# Shaping a minibinder against a Nocardioides simplex phage protein

The target was a phage protein from Nocardioides simplex, possibly a single domain of it. Its site was a largely helical surface with aromatic side chains at the centre and polar and charged residues around the rim.

Target sequence: MSDVKVIDLLSESYAERLDVLWRAVDEAAKNEDRLAGSEAASGRTLDEGISDSVRLAEQYEALRAEAIEDAKANRRHVEMRLERKAWRELKEKHPPRVGDEYAKEDVDSDRAAGLNVDTASDDLLYAAIQVPEFSSRAAFDEWADKLTNGQFTTLTFAAWEHANRARFNPKALPASLTRSSATN

Starting minibinder, 63 residues: MTREEALEEIGRAADFLYALIRKYLIKDDGDKREALRVFIDFMSRRFPGFDDDEIIRAMEAKL

Co-folded model of the target and the binder:
Amino acid sequence: MSDVKVIDLLSESYAERLDVLWRAVDEAAKNEDRLAGSEAASGRTLDEGISDSVRLAEQYEALRAEAIEDAKANRRHVEMRLERKAWRELKEKHPPRVGDEYAKEDVDSDRAAGLNVDTASDDLLYAAIQVPEFSSRAAFDEWADKLTNGQFTTLTFAAWEHANRARFNPKALPASLTRSSATN
Amino acid sequence: MTREEALEEIGRAADFLYALIRKYLIKDDGDKREALRVFIDFMSRRFPGFDDDEIIRAMEAKL
């Protein structure tokens, strides 16, 4: 049974502000690493207060939480699930394009995706999205029409990736079971 | 899943993302950057044996 996938579509204003702030966090962290190296070499000590990168990271998390609450308030908190049967039916309804009458890129993309990438997107999202709930296809279409092309692309990719992932295979994961990651 | 199988899945996902970018004529650098960020986040969580640089290289191999 597929897990639920959660996507928060942040407003353009929040997304831009978060991007700017995240870059400031990263830049401050790099400066602090450089200064820490210089301090060790010179024997000078830095200020013991909260570092700029930590302070900015706290501001980032606060802004991110605000952005997520805004997404929820504006029906931009999206939860997706797609059953294997529904996924199979979607692929049957939207078979990949084949033949010389189509551009090679479209034929190659459809073959890789397992379906017609041009026609499947709306149906995939309607089938996958559990939150918001839509009383009808028309209600979904109206909601989807208010999305930017970037937001629509993000949701479509997320739904496809969630539906199309390979099954877990323990023998295939021994190295990844021991992987240490700096990201959370 | 083998490392090679995971790279094939990452490449397949990249092909799909590129197809969506092309279909919706996404030209804004901010939108492309957001799509890339989402892709890397999804692939790194799905395939924890890959770091962000490996995922980016696999994407770039499909261009």
């Amino acid at each position: 049974m597929s897990d639920v996938k959660v996507i928060d579509l942040l407003s353009e204003s929040y997304a831009e502000r978060l991007d700017v702030l995240w870059r400031a966090v990263d830049e401050a962290a790099k400066n602090e690493d450089r200064l820490a190296g210089s301090e060790a070499a010179s024997g000078r000590t830095l200020d013991e207060g909260i570092s700029d990168s930590v302070r900015l990271a706290e501001q980032y998390e606060a802004l991110r939480a605000e952005a997520i609450e805004d997404a929820k308030a504006n029906r931009r908190h999206v939860e997706m699930r797609l059953e294997r049967k529904a996924w199979r039916e979607l692929k049957e309804k939207h078979p990949p394009r084949v033949g010389d009458e189509y551009a090679k890129e479209d034929v190659d993309s459809d073959r890789a995706a397992g379906l017609n990438v041009d026609t499947a997107s709306d149906d995939l999202l309607y089938a996958a999205i559990q939150v918001p709930e839509f009383s009808s296809r028309a209600a979904f279409d109206e909601w989807a029409d208010k999305l930017t092309n970037g937001q629509f692309t993000t949701l479509t990719f997320a739904a496809w990736e969630h539906a199309n992932r390979a099954r877990f295979n323990p023998k295939a994961l021994p190295a990844s079971l021991t992987r240490s990651s700096a990201t959370n | 899943m083998t490392r090679e199988e995971a790279l094939e899945e990452i490449g397949r996902a990249a092909d799909f993302l590129y197809a969506l970018i092309r279909k919706y004529l996404i030209k804004d650098d901010g939108d492309k950057r957001e799509a890339l960020r989402v892709f890397i986040d999804f692939m790194s969580r799905r395939f924890p044996g890959f770091d962000d640089d490996e995922i980016i290289r696999a994407m770039e191999a499909k261009l």

All structures and binding effects described here were inferred by computation, not measured.

In the starting model, Ala13, Phe16, Leu17 and Leu20 of the binder's first helix gathered around target Phe157, and the first two also reached target Trp160. The second helix added Phe39 and Phe42 to this cluster, while its Arg46 formed a salt bridge with target Glu161. Each trial made one or more replacements in the template, meaning the best design so far, and was compared with it. Replacements always refer to the binder.

## 1. Arg22Lys

Arg22Lys left predicted affinity about the same, and the template was kept. Arginine had formed a salt bridge with target Glu105 and a hydrogen bond with target Ser109. Lysine, also positive, preserved only the salt bridge, which suggested that the hydrogen bond contributed little.

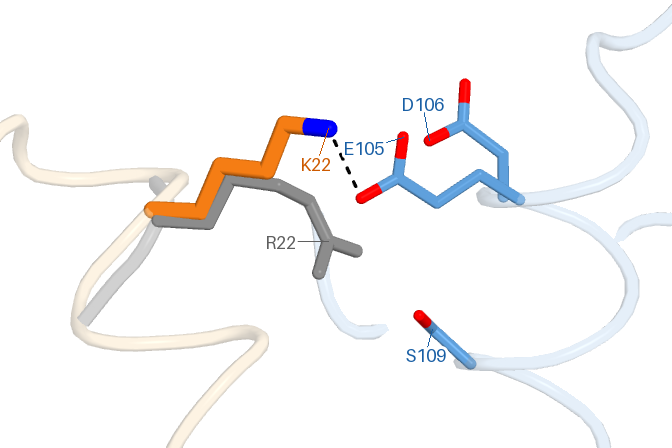
Arg22Lys, with the old side chain in gray, the new one in orange, and target Glu105, Asp106 and Ser109 in blue. Throughout, dashed lines are the polar contacts of just the one model drawn; the text follows the consensus of the predictions, so the two can differ.

## 2. Met59Phe

With Met59Phe, computed binding went up, and the variant became the template. Neither side chain at this position in the third helix made steady contact with the target, so the contacts did not explain the gain. An effect on the binder's own packing was one possibility.

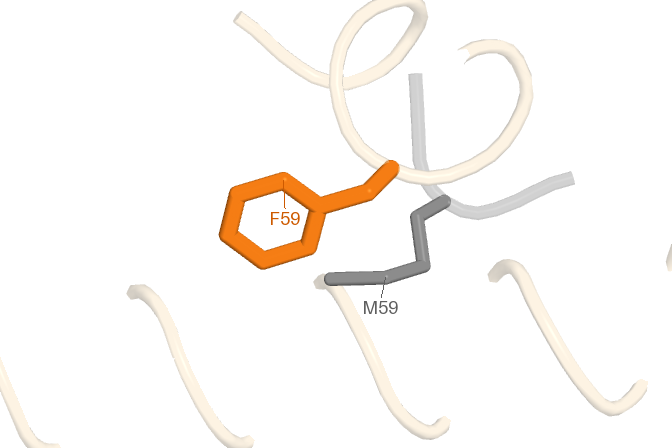
Met59Phe, with no target residue near enough to be drawn.

## 3. Arg22His + Lys23His

Arg22His + Lys23His was predicted to be very harmful and was discarded. In the template, binder Arg22 lay against target Glu105 and bonded to Ser109, while binder Lys23 held target Asp118 through a salt bridge and a hydrogen bond to its backbone. The variant could not be placed reliably on the target. Histidine, shorter and mostly neutral, probably suited this acidic edge poorly, though the two replacements were not tested separately.

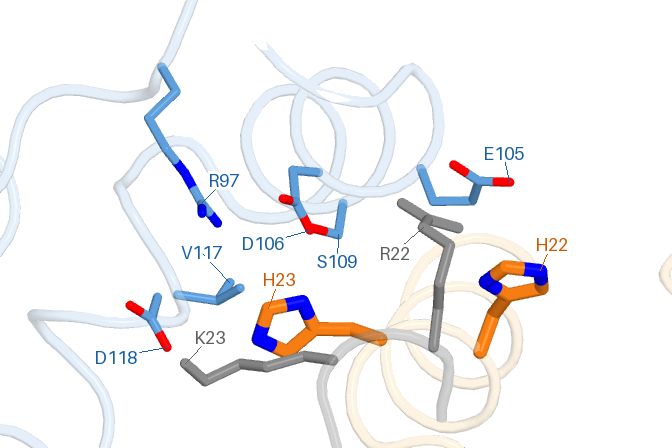
Arg22His + Lys23His near target Glu105, Asp106, Ser109 and Asp118.

## 4. Arg12Phe + Phe42Tyr

Predicted affinity fell with Arg12Phe + Phe42Tyr, so neither was kept. Phenylalanine at binder position 12 removed a positive charge near target Arg167 but found no steady partner. Tyrosine at 42 stayed against target Lys5, Phe157 and Ala158, exchanging contact with Ile7 for Glu161. Its hydroxyl may have fitted this partly nonpolar patch badly, but either replacement could have caused the loss.

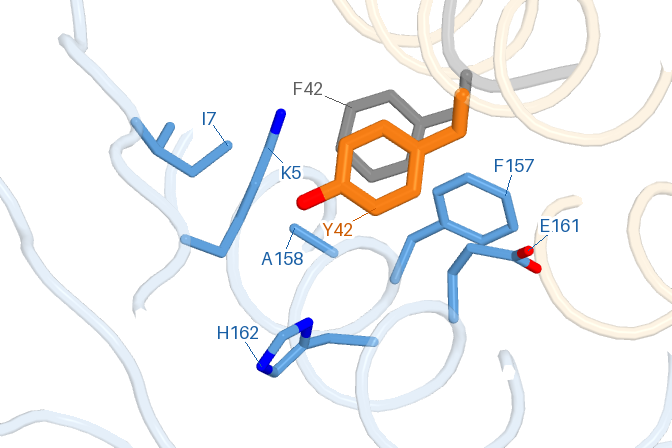
Phe42Tyr among target Lys5, Ile7, Phe157, Ala158 and Glu161.

## 5. Phe16Tyr

Phe16Tyr was expected to enhance affinity and was carried forward. The ring remained against target Ala113, Val117, Phe157 and Trp160, though no longer Thr156. Elsewhere, binder Arg12 gained a hydrogen bond to the backbone of target Ala112, binder Tyr24 gained one to target Ser121, and binder Ala13 met target Trp160. The new hydroxyl had no evident bonding partner on the target, so the benefit may have come from subtly better seating of the first helix.

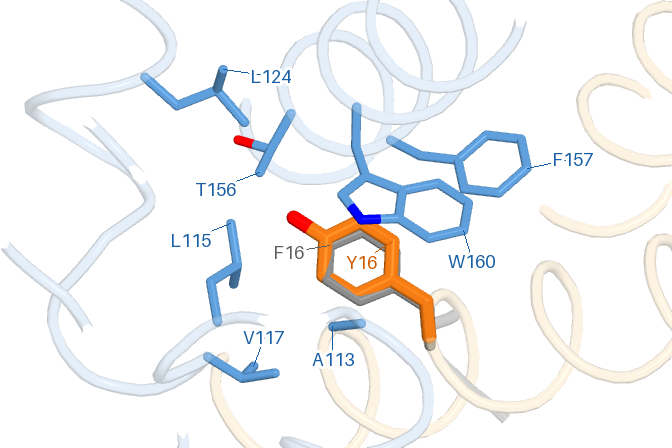
Phe16Tyr among target Ala113, Val117, Thr156, Phe157 and Trp160.

## 6. Arg12Val + Tyr24Leu

Computed binding went down with Arg12Val + Tyr24Leu, and the template stood. Valine touched target Ala112 and Trp160, while leucine kept the contacts with target Asn149 and Phe152 and added Thr153. Neither side chain could form hydrogen bonds, however, and those to target Ala112 and Ser121 disappeared. The added nonpolar contact apparently did not compensate, although each replacement's share was unresolved.

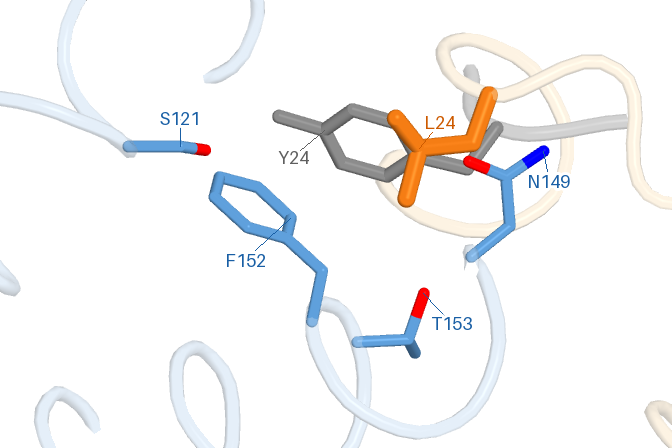
Tyr24Leu beside target Ser121, Asn149, Phe152 and Thr153.

## 7. Ala13Thr + Arg46Phe

Ala13Thr + Arg46Phe sent predicted affinity sharply down and was rejected. Binder Ala13 had fitted against target Phe157 and Trp160, and binder Arg46 had paired with target Glu161. No dependable model of the new complex emerged. Branched, polar threonine may have crowded the aromatic centre, and phenylalanine could not supply the salt bridge; either or both might have mattered.

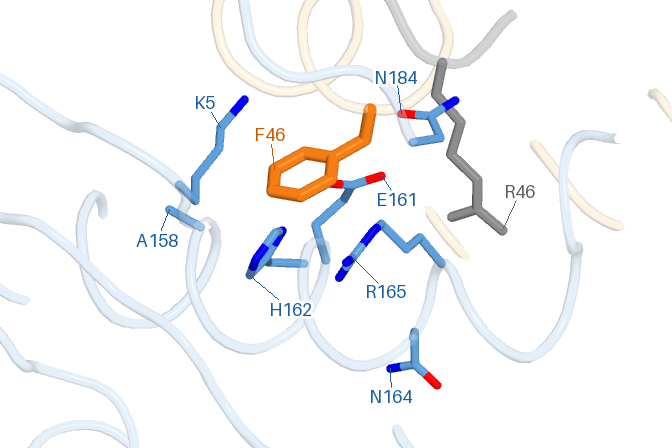
Arg46Phe, with the variant laid onto the earlier design's pose, near target Lys5, Glu161 and Arg165.

## 8. Tyr16Ala

Tyr16Ala was expected to reduce affinity greatly, so tyrosine stayed. Its ring had spanned target Ala113, Val117, Phe157 and Trp160, and without it the binder had no convincing placement. Alanine's methyl group could hardly fill that space. Because this replacement came alone, it pointed to binder position 16 as an anchor.

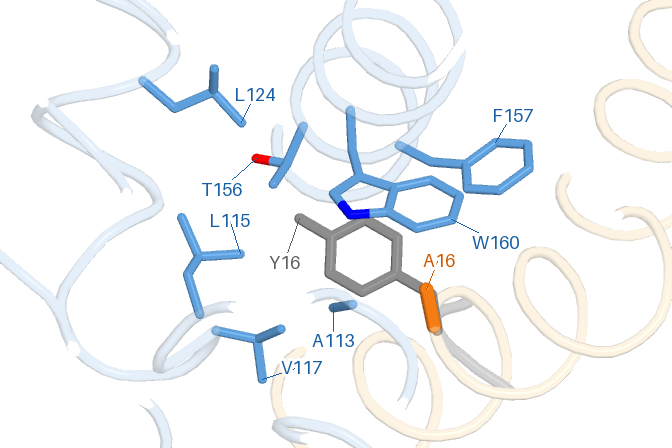
Tyr16Ala among target Ala113, Val117, Phe157 and Trp160.

## 9. Ile26Val + Asp31Gln + Phe42Ile

Predicted affinity rose greatly with Ile26Val + Asp31Gln + Phe42Ile, and all three entered the template. The binder shifted on the target. Its loop residue 26 kept target Asn149 and traded Thr153 for Gly150. In the second helix, where Asp31 had lacked a steady partner, glutamine reached target Glu12 and Gly150 and hydrogen-bonded to Thr148. Binder Ile42 retained target Lys5, Phe157, Ala158 and Glu161 but lost Ile7. Farther away, binder Glu9 gained a salt bridge with target Arg167.

A longer, neutral amide plausibly suited the neighbourhood of target Glu12 better than an acid did, but no single replacement could be credited.

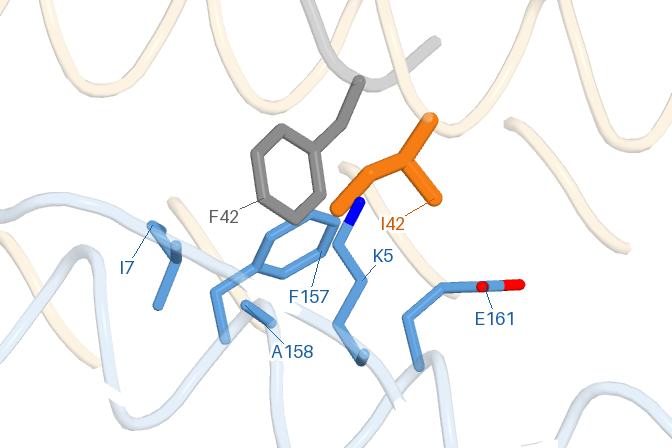
Phe42Ile among target Lys5, Ile7, Phe157, Ala158 and Glu161.

## 10. Tyr16Phe + Gly30Arg

Tyr16Phe + Gly30Arg was predicted to be harmful and was dropped. Glycine had only grazed target Ala15, Glu16 and Asp19; arginine lay against them and formed a salt bridge with target Glu12. Phenylalanine regained target Thr156. However, binder Ala13 lost target Trp160, binder Tyr24 lost its bond to target Ser121, and binder Glu9 lost its salt bridge. The first two losses mirrored trial 5, suggesting that undoing the tyrosine cost something. The arginine's own effect remained unknown.

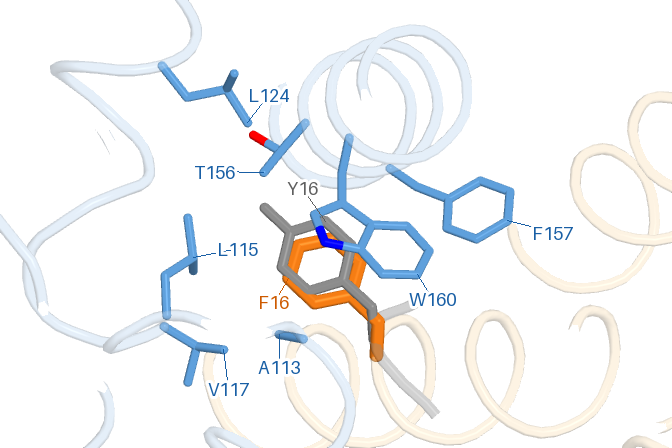
Tyr16Phe among target Ala113, Val117, Thr156, Phe157 and Trp160.

## 11. Leu17Thr + Arg33Leu

With Leu17Thr + Arg33Leu, computed binding went far down, and the template was retained. Binder Leu17 had rested on target Phe157, which the smaller threonine scarcely reached. Binder Arg33 had touched target Trp22 and formed a salt bridge with Asp19, whereas leucine there engaged nothing steadily. The binder shifted, and its Val26 lost target Asn149 and Gly150. Weakening the nonpolar centre and a charged edge together probably unsettled the fit.

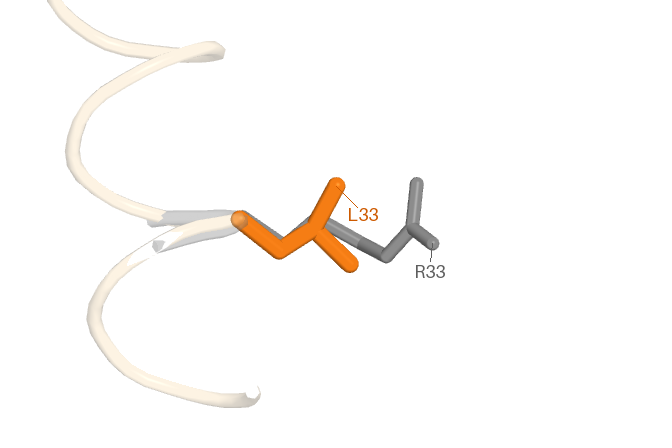
Arg33Leu, with the old binder laid onto the new pose and no target residue near enough to be drawn.

## 12. Lys23Arg

Lys23Arg lowered predicted affinity and was not adopted. Arginine kept the salt bridge with target Asp118 but lost lysine's hydrogen bond to that residue's backbone and its contact with target Val117. Binder Val38 also parted from target Ile7. Charge alone seemed insufficient: lysine's compact amino group probably fitted where the broad guanidinium group did not.

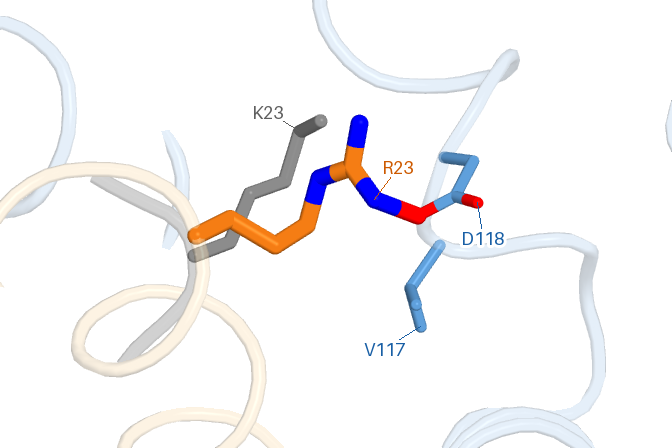
Lys23Arg beside target Val117 and Asp118.

## 13. Arg22Asn

Arg22Asn was predicted to be harmless but offered no clear gain, so the template was unchanged. The shorter asparagine gave up the hydrogen bond to target Ser109 and made no lasting contact. The salt bridge from binder Glu9 to target Arg167 also vanished. Both interactions appeared dispensable, and binder position 22 again looked tolerant.

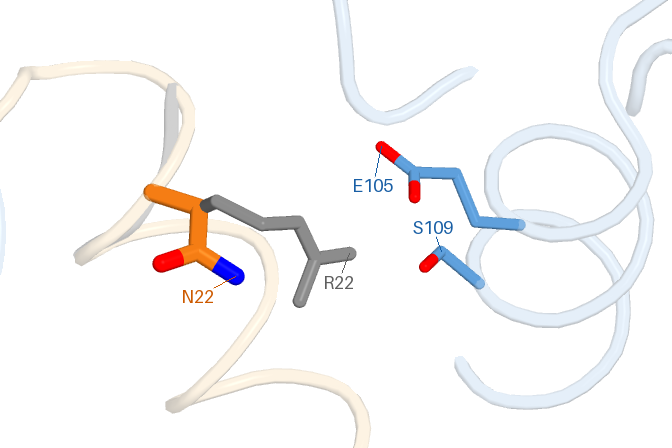
Arg22Asn near target Glu105 and Ser109.

## 14. Arg33Lys

Predicted affinity fell steeply with Arg33Lys, and arginine was kept. Despite its equal charge, lysine held neither target Asp19 nor Trp22. The binder moved, and its Met1 and Glu9 lost target Phe168. Together with trial 11, this suggested that arginine's reach and flat guanidinium group mattered here, even with the positive target Arg23 nearby.

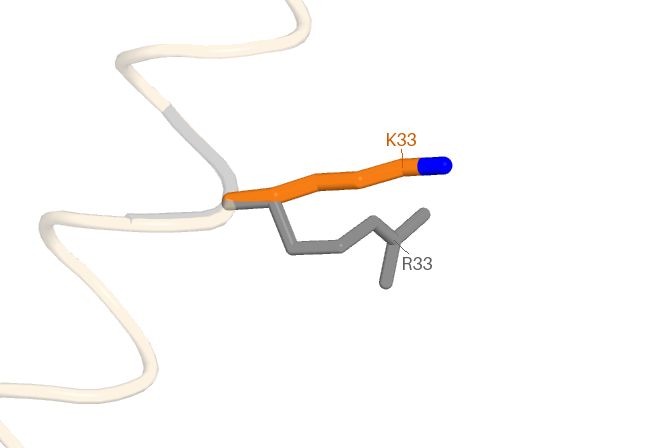
Arg33Lys, with the old binder laid onto the new pose and no target residue within drawing range.

## 15. Arg22Lys + Glu34Gly + Ile42Thr

Arg22Lys + Glu34Gly + Ile42Thr was expected to reduce affinity severely and was set aside. Lysine exchanged the bond to target Ser109 for salt bridges with target Glu105 and Asp106. Glycine lost glutamate's contact with target Leu10 and its salt bridge with target Arg64, and may also have loosened the second helix. Threonine kept target Phe157 and Glu161 but lost Lys5 and Ala158. Since Arg22Lys alone had been neutral in an earlier template, the other two were likelier causes.

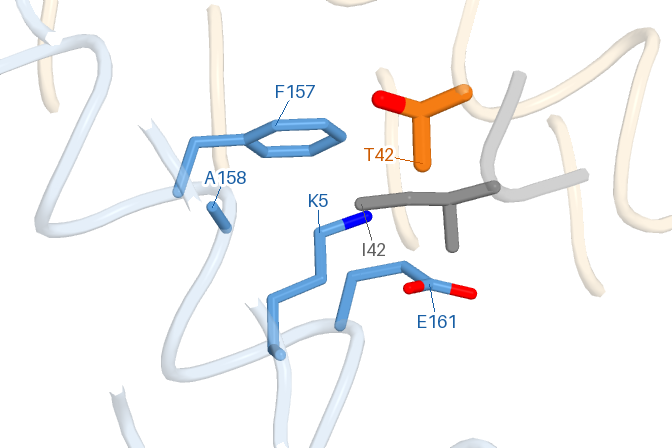
Ile42Thr among target Lys5, Phe157, Ala158 and Glu161.

## 16. Glu9Leu + Gln31Asn + Arg46Phe

Computed binding dropped sharply with Glu9Leu + Gln31Asn + Arg46Phe, and none was carried forward. Leucine lost the salt bridge with target Arg167 and only brushed the surface. Asparagine, one carbon shorter than glutamine, lost target Glu12, Thr148 and Gly150. In the shifted complex, phenylalanine lay against target Lys5, Phe157, Ala158 and Glu161, but without arginine's salt bridge to Glu161. Both variants containing Arg46Phe thus fared very poorly, although neither isolated it.

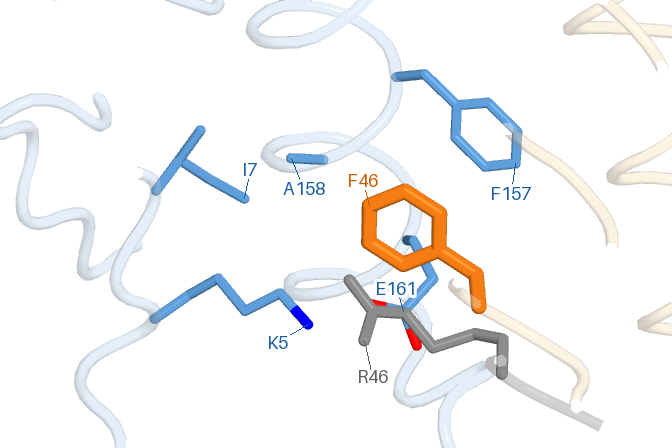
Arg46Phe, with the old binder laid onto the new pose, near target Lys5, Phe157, Ala158 and Glu161.

## 17. Asp15Ile + Tyr24Asn

Asp15Ile + Tyr24Asn was predicted to be helpful, and the pair joined the template. Isoleucine kept aspartate's contact with target Ala112 and added Ser109. Asparagine preserved the backbone hydrogen bond with target Asn149 and the contact with Phe152, and bonded to target Thr153 in place of Ser121. Binder Val26 also reached target Thr153. Unlike leucine in trial 6, asparagine offered a substitute hydrogen bond, while isoleucine removed a negative charge near an acidic stretch of the target. Either could have explained the gain.

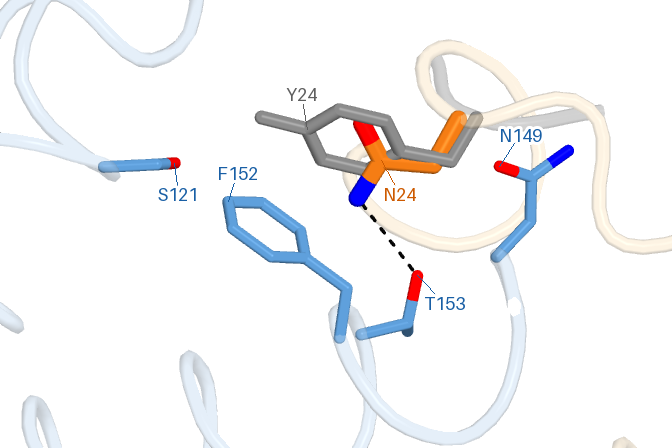
Tyr24Asn beside target Ser121, Asn149, Phe152 and Thr153.

## 18. Ala35Pro + Phe39Lys

With Ala35Pro + Phe39Lys, predicted affinity fell drastically, and the variant was rejected. Binder Ala35 had lightly touched target Thr154, and binder Phe39 had leaned on target Phe157. The variant's position on the target was too uncertain to assign contacts. Proline could have distorted the second helix, and lysine would have brought a charge into the nonpolar cluster.

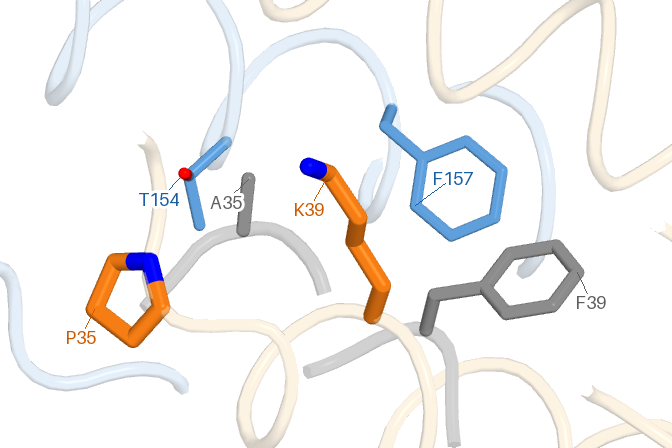
Ala35Pro + Phe39Lys, with the variant laid onto the earlier design's pose, near target Thr154 and Phe157.

## The final design

The best design came from trial 17 and carried Asp15Ile + Phe16Tyr + Tyr24Asn + Ile26Val + Asp31Gln + Phe42Ile + Met59Phe. Its computed binding was far better than the starting design's, and its interface was modelled with confidence.

Final sequence: MTREEALEEIGRAAIYLYALIRKNLVKDDGQKREALRVFIDIMSRRFPGFDDDEIIRAFEAKL

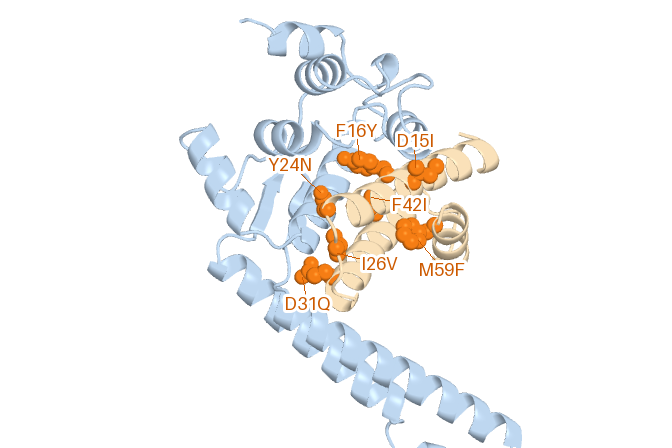
The final complex, with the target pale blue, the binder pale orange, and side chains that differ from the start as orange spheres.

## What the target wanted from a binder

The predictions favored a largely nonpolar cover over target Phe157 and Trp160. Its anchor was an aromatic ring at binder position 16, preferably tyrosine, accompanied by small Ala13 and hydrophobic Leu17, Leu20, Phe39 and Ile42.

Around that centre, they favored particular charged side chains: binder Lys23 for target Asp118 and binder Arg33 for target Asp19. Evidence from combined replacements, and therefore less certain, supported binder Glu34 for target Arg64 and binder Arg46 for target Glu161, along with the binder's Ile15, Asn24, Val26 and Gln31. Binder position 22 accepted lysine or asparagine, and Phe59 was favored without steady target contact.

The predictions argued against removing the ring at binder position 16 or treating lysine and arginine as interchangeable at 23 and 33. More tentatively, they disfavored polar replacements at 13, 17, 39 and 42, glycine or proline in the middle of the second helix, and giving up salt bridges at the rim for nonpolar contact.